The surface this binder covers, on a carbonic anhydrase from Actinomycetes, is an exposed β-strand and the helix lying beside it. The strand offers backbone hydrogen bonds, while the helix mixes small residues with positively charged arginines.

Target: MPDRFATILTCIDGRIQRPLDEWTRAHLDVDYVDTITEPGPESAVVSGDGLAALMAKVRVSQDAHGSRVLVIAGHSDCAGNPVSDDEHRRQLRAAATRLAAQLPGTRILALHAGTCGAGCWAPTLVAEVVAGATAAD

Starting minibinder: MEEAIEKVFKAVQKGDKEEILKILEENKETIKFEIEIYKNDEEFSKIEGVVEAYKFYTKDGNEIYIFFFK

The binder's third strand pairs with the target strand around E128 to G132, its third helix faces target R90 to R98, and its first helix covers target V130. Below, residues numbered up to 70 are the binder's, and those from 90 upward are the target's. All structures and effects on binding are computed, and none has been tested experimentally. Each mutant is built on the incumbent, the best design so far, and compared with it.

Q: What comes of I20V/I47V/I66V/F69Q? I20, in the second helix, makes no lasting target contact. Loop residue I47 rests on target T97 and A101, while on the pairing strand I66 meets V130 and F69 meets A101.

A: The mutant outperforms the starting design in silico by a wide margin and becomes the incumbent. V47 and V66 only graze their partners, but Q69 keeps A101 and adds backbone hydrogen bonds to target G132 and T134. Longer strand pairing is a plausible cause, though no single substitution can claim the credit.

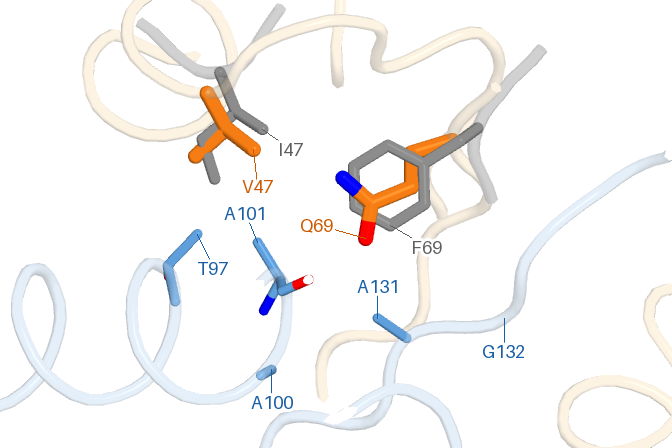
F69Q and I47V near target T97, A101 and G132, with old side chains gray, new ones orange and target residues blue. The close-ups each come from a single predicted structure, whose polar contacts are dashed; the text counts only contacts that most of the models share.

Q: And E63K? On the pairing strand, E63 shares a backbone hydrogen bond with target E128.

A: By the model, it is less likely to bind. The backbone bond survives, but K63 sits near target R93, which loses its salt bridge to binder D41. Repulsion between positive charges may be responsible.

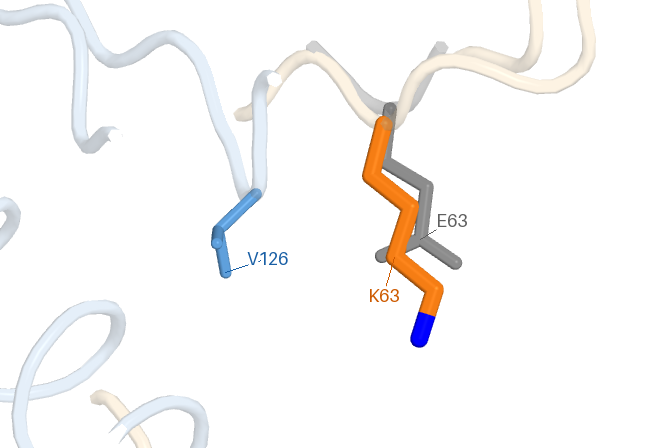
E63K with target V126.

Q: How does Y65E fare? Y65 lies against target R93, A127 and V129, its backbone bonded to E128 and V130.

A: It underperforms in silico. E65 keeps the backbone bonds and V129 and gains a hydrogen bond to target T97, but leaves R93 and A127. The new bond apparently cannot replace the ring's broad cover.

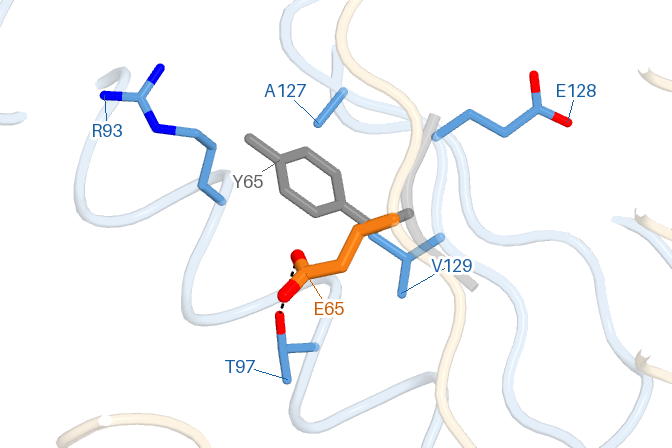
Y65E among target R93, T97, A127 and V129.

Q: What about S45K, at a third-helix position with no regular target contact?

A: This mutant is more likely to bind, by the model, and takes over as incumbent. K45 also stays clear of the target. Lysine generally suits helices better than serine, but the contacts do not explain the gain.

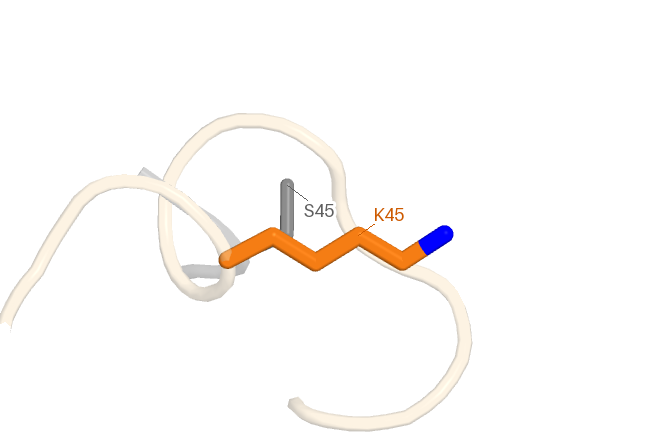
S45K, with no target residue close enough to draw.

Q: What follows from F9I/E43P/I64N/Y65R? F9, in the first helix, covers target R107, E128 and V130. E43, in the third, forms salt bridges with R90 and R98 and touches R93, A94 and T97. I64 brushes E128, and Y65 now also hydrogen-bonds to R93.

A: The mutant underperforms badly in silico, with no reliable placement on the target. Proline could disturb the helix and arginine could repel R93, but the individual effects cannot be separated.

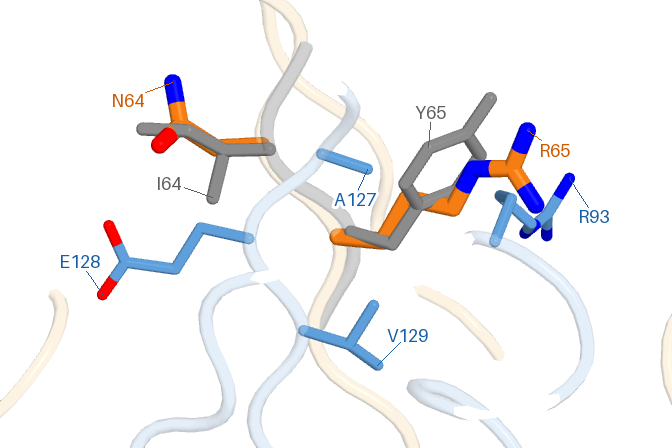
Y65R and I64N laid onto the incumbent's pose, near target R93, A127, E128 and V129.

Q: What if E43I alone replaces the glutamate that bridges target R90 and R98?

A: The model rates it less likely to bind. I43 still touches R93 and T97, but both salt bridges go. A hydrocarbon side chain cannot offset the arginines' charge, which probably accounts for the drop.

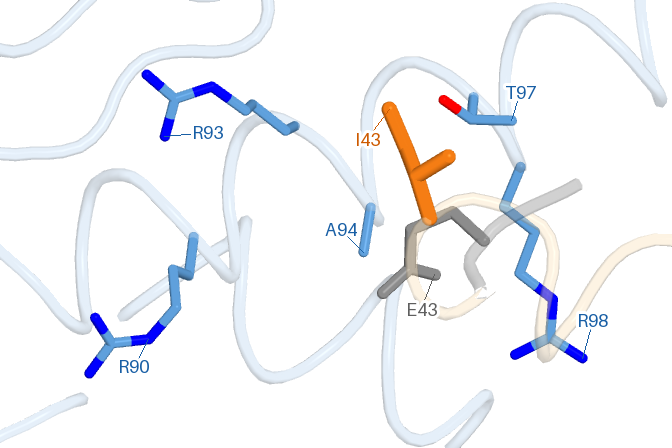
E43I facing target R90, R93, T97 and R98.

Q: How about E43L/F67M? Besides that glutamate, this changes F67, a strand residue nestled against target T97, A100, A101, V129 and A131.

A: Binding is far less likely, by the model. L43 touches only A94, whereas M67 keeps all of phenylalanine's partners. That points toward position 43, although flexible methionine may also fill the site less well than a ring.

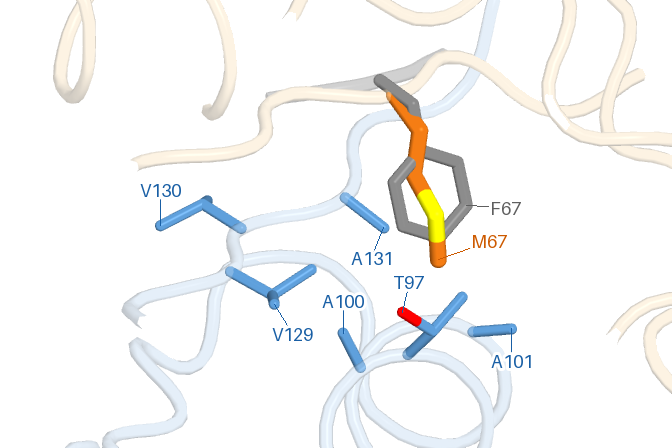
F67M against target T97, A100, A101, V129 and A131.

Q: What does Q13E/E43K do? Q13, in the first helix, touches target G105 and hydrogen-bonds to its backbone, while E43 faces the arginines.

A: It underperforms severely in silico, and no dependable bound arrangement emerges. K43 would bring positive charge to a positive patch, and E13 cannot donate a side-chain hydrogen bond as glutamine can. Either could contribute.

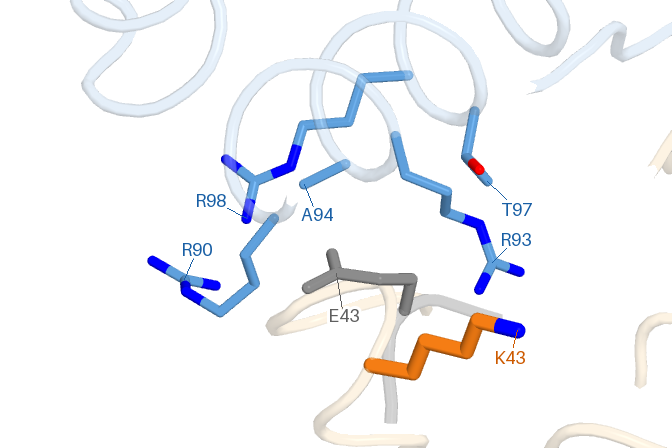
E43K laid onto the incumbent's pose, facing target R90, R93 and R98.

Q: What happens with F56L/K70R? F56, in the second strand, has no steady hold on the target, and terminal K70 grazes target T134.

A: The pair outperforms the incumbent in silico and replaces it. L56 remains off the interface, and R70 lightly touches T134 and D137. Attraction to that aspartate is conceivable, but such faint contacts leave the gain largely unexplained.

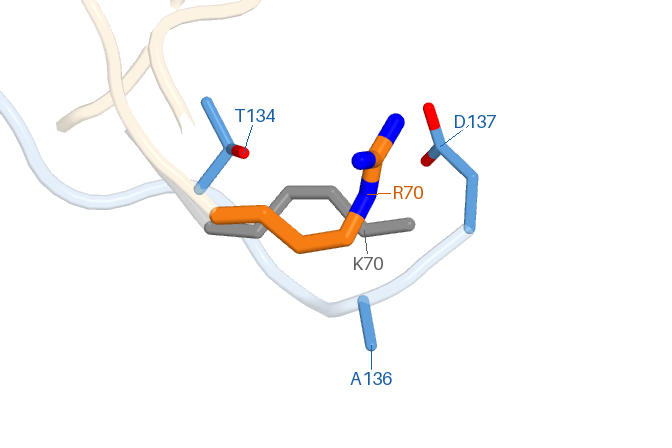
K70R near target T134, A136 and D137.

Q: Where does E36D/Y65I lead? E36 is in a loop off the interface, and Y65 covers target R93, A127 and V129.

A: To a design less likely to bind, by the model. D36 gains no contact. I65 holds its backbone bonds and V129 but gives up R93 and A127, making the missing ring the likelier cause.

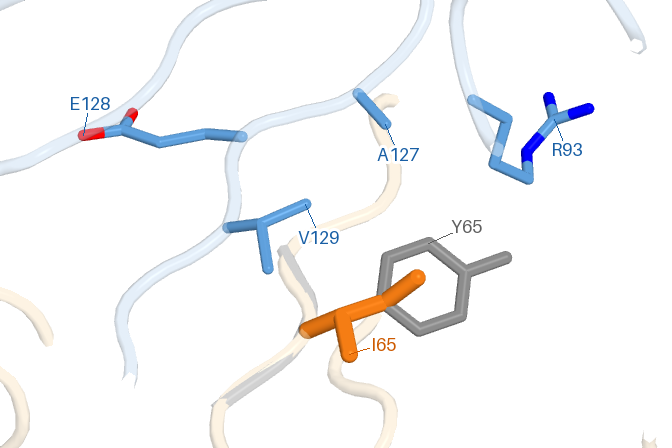
Y65I near target R93, A127 and V129.

Q: What is the effect of F68S? This strand residue lies over target G132 and T134.

A: The mutant underperforms heavily in silico. S68 hardly reaches G132, and neighboring Q69 loses its backbone pairing with G132 and T134. The ring seems to hold this end of the strand against the target.

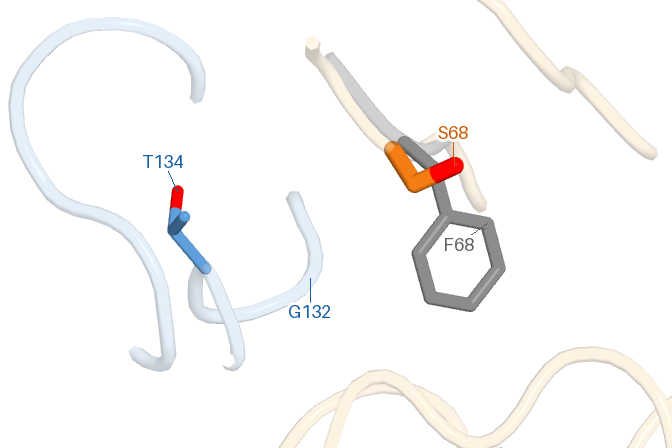
F68S beside target G132 and T134.

Q: And K46G/Y65I? K46, in the third helix, sits near the like charge of target R98, and Y65 spans R93, A127 and V129.

A: By the model, binding becomes less likely. G46 scarcely meets R98, and I65 again loses R93 and A127. Any relief from repulsion appears to be outweighed, though either substitution could carry a cost.

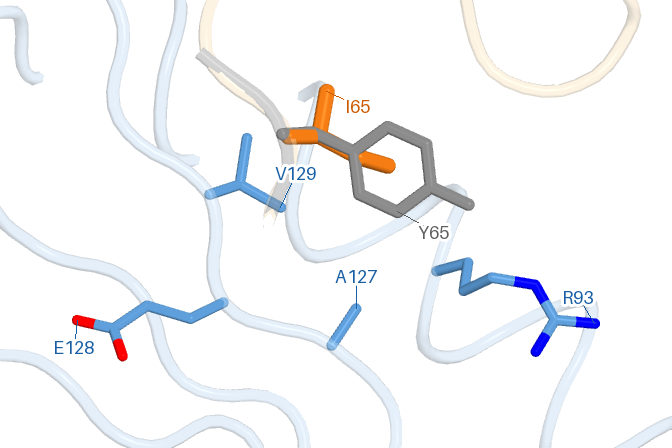
Y65I alongside target R93, A127, E128 and V129.

Q: How does V47I/I64L/Y65L/R70V turn out? V47 lightly touches target T97 and A101, I64 brushes E128, and R70 grazes T134 and D137. Y65 has its three side-chain partners.

A: It underperforms in silico. I47 and L64 sit more snugly and V70 finds target A136, yet L65 keeps only V129 of the three. Tyrosine's loss is again a suspect, with the other substitutions clouding the picture.

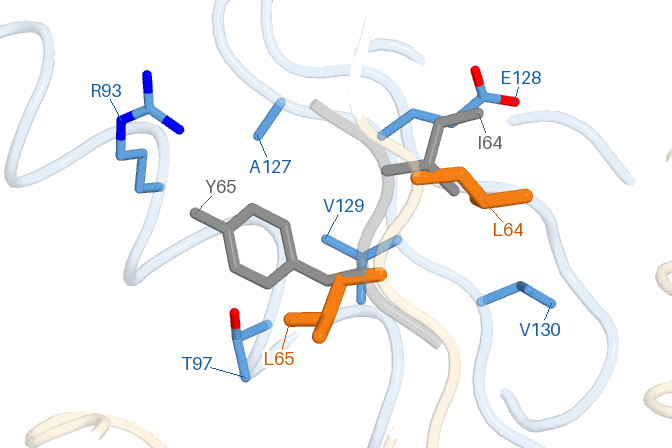
Y65L and I64L near target R93, A127, E128 and V129.

Q: What about Q13R, where glutamine hydrogen-bonds to the backbone of target G105?

A: It roughly ties with the incumbent in silico, so the incumbent stays. R13 keeps both the bond and the contact with G105, presumably because arginine is also a long hydrogen-bond donor.

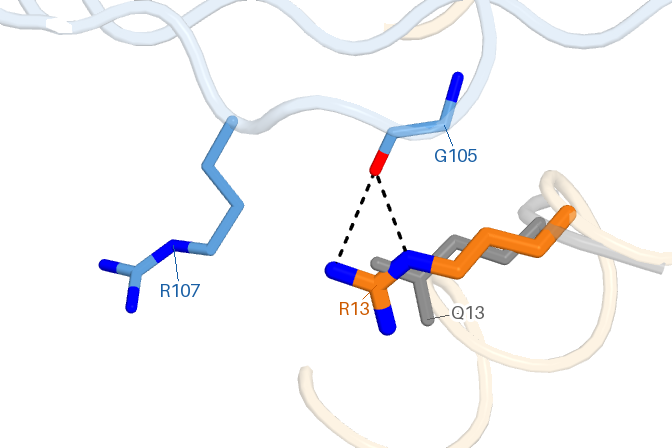
Q13R near target G105 and R107.

Q: What comes of N62K/Y65I? N62 rests on target L125 at the start of the pairing strand, and Y65 reaches across to R93 and A127.

A: This mutant is less likely to bind, by the model. K62 retains L125, while I65 shows its familiar shortfall and the salt bridge from binder D41 to target R93 disappears. Thinner cover around R93 may be the reason.

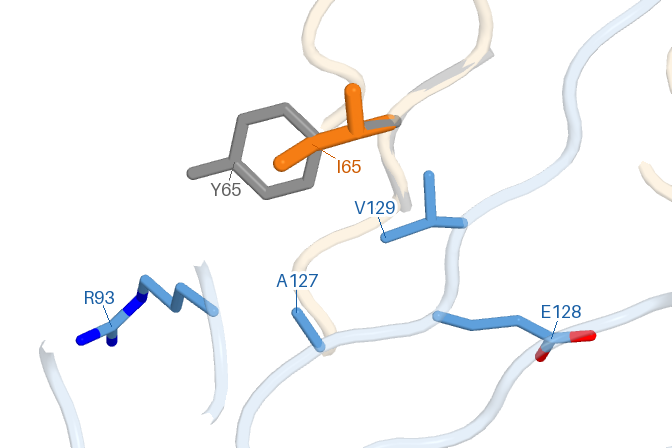
Y65I with target R93, A127 and V129.

Q: And V50I/N62K, which pairs the same substitution beside target L125 with one at a loop position off the interface?

A: In silico, it underperforms. K62 still meets L125, I50 finds no partner, and binder F67 slips off target T97. These small shifts offer no clear explanation.

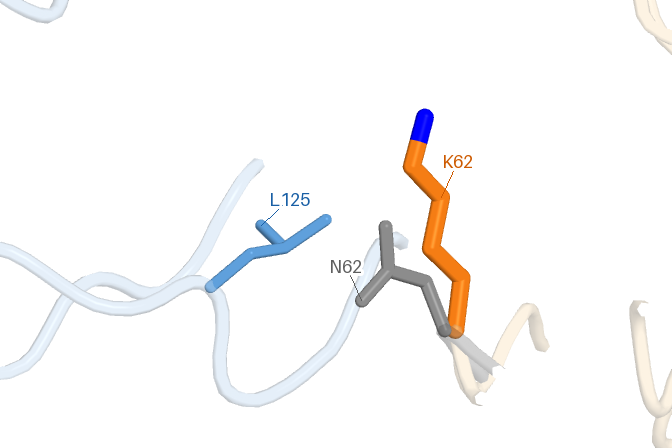
N62K beside target L125.

Q: What does Q13K/E34G/F68I/Q69F bring? Q13 bonds to target G105, and E34, in the first strand, is off the interface. F68 covers G132 and T134, while Q69 pairs with their backbones and touches A101.

A: The model finds it much less likely to bind and cannot place it with confidence. Changing both 68 and 69 may undo the extended pairing, and glycine could weaken the binder's own sheet.

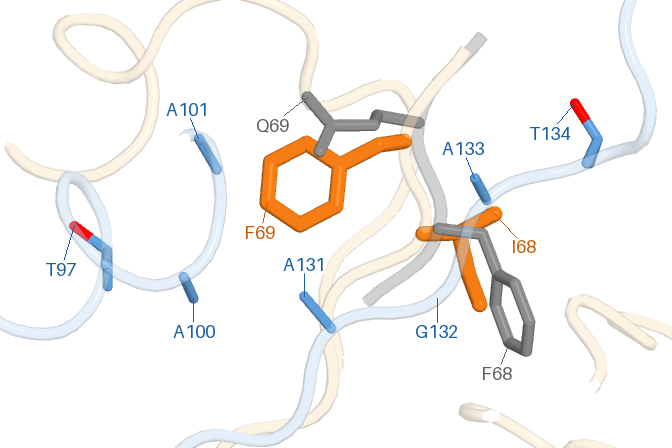
Q69F and F68I laid onto the incumbent's pose, near target A101, G132 and T134.

Q: What does K46G do by itself, removing the lysine near target R98?

A: It underperforms sharply in silico. G46 only grazes R98, and although binder E42 gains a salt bridge to R90, D41 and Y65 both lose R93. Glycine may loosen the helix. The drop was smaller alongside Y65I, so these effects do not simply add.

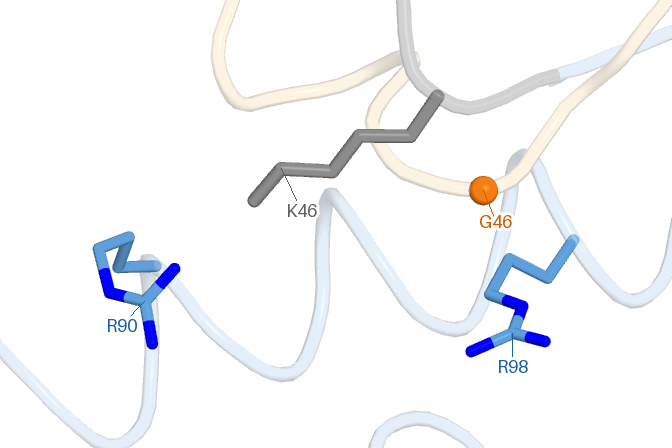
K46G near target R90 and R98.

Q: How does I35K/I37V fare? Neither I35, in the first strand, nor I37, in the following loop, has a lasting target contact.

A: The mutant is less likely to bind, by the model. Both positions remain off the interface, yet F68 loses target T134 and Q69 loses a hydrogen bond to it. An indirect shift in the binder's fold is possible.

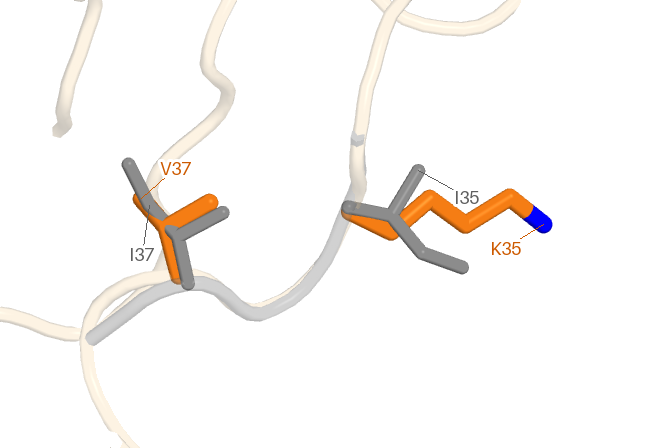
I35K and I37V, with no target residue close enough to draw.

The best design overall is the incumbent that emerged with F56L/K70R, carrying I20V/S45K/I47V/F56L/I66V/F69Q/K70R. It far outperforms the start in silico, with a confidently predicted interface.

Final minibinder: MEEAIEKVFKAVQKGDKEEVLKILEENKETIKFEIEIYKNDEEFKKVEGVVEAYKLYTKDGNEIYVFFQR

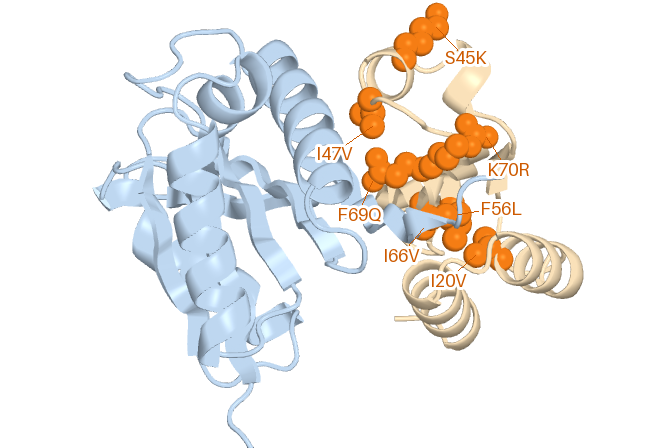
The final complex, with target pale blue, binder pale orange and side chains that differ from the start as orange spheres.

For this target, the predictions favor a binder strand paired from target E128 through T134, with Q69 at its far end and aromatic side chains along it. Y65 covers target R93 and A127, and every mutant replacing it does less well. F68 appears to secure the end of the pairing. F67 fills the space between the target's helix and strand, although it is never changed alone. From the first helix, F9 and V12 cover target V130, and position 13 accepts glutamine or arginine as a donor to G105.

Opposite the target's arginines, the predictions favor acidic residues. D41 bridges to R93, and glutamate is preferred at 43 over every replacement tried, even though its salt bridges are absent from the final model. The changes to avoid are lysine at 63, loss of the acid at 43, loss of the rings at 65 or 68, and glycine at 46, where lysine is preferred despite its like-charged neighbor.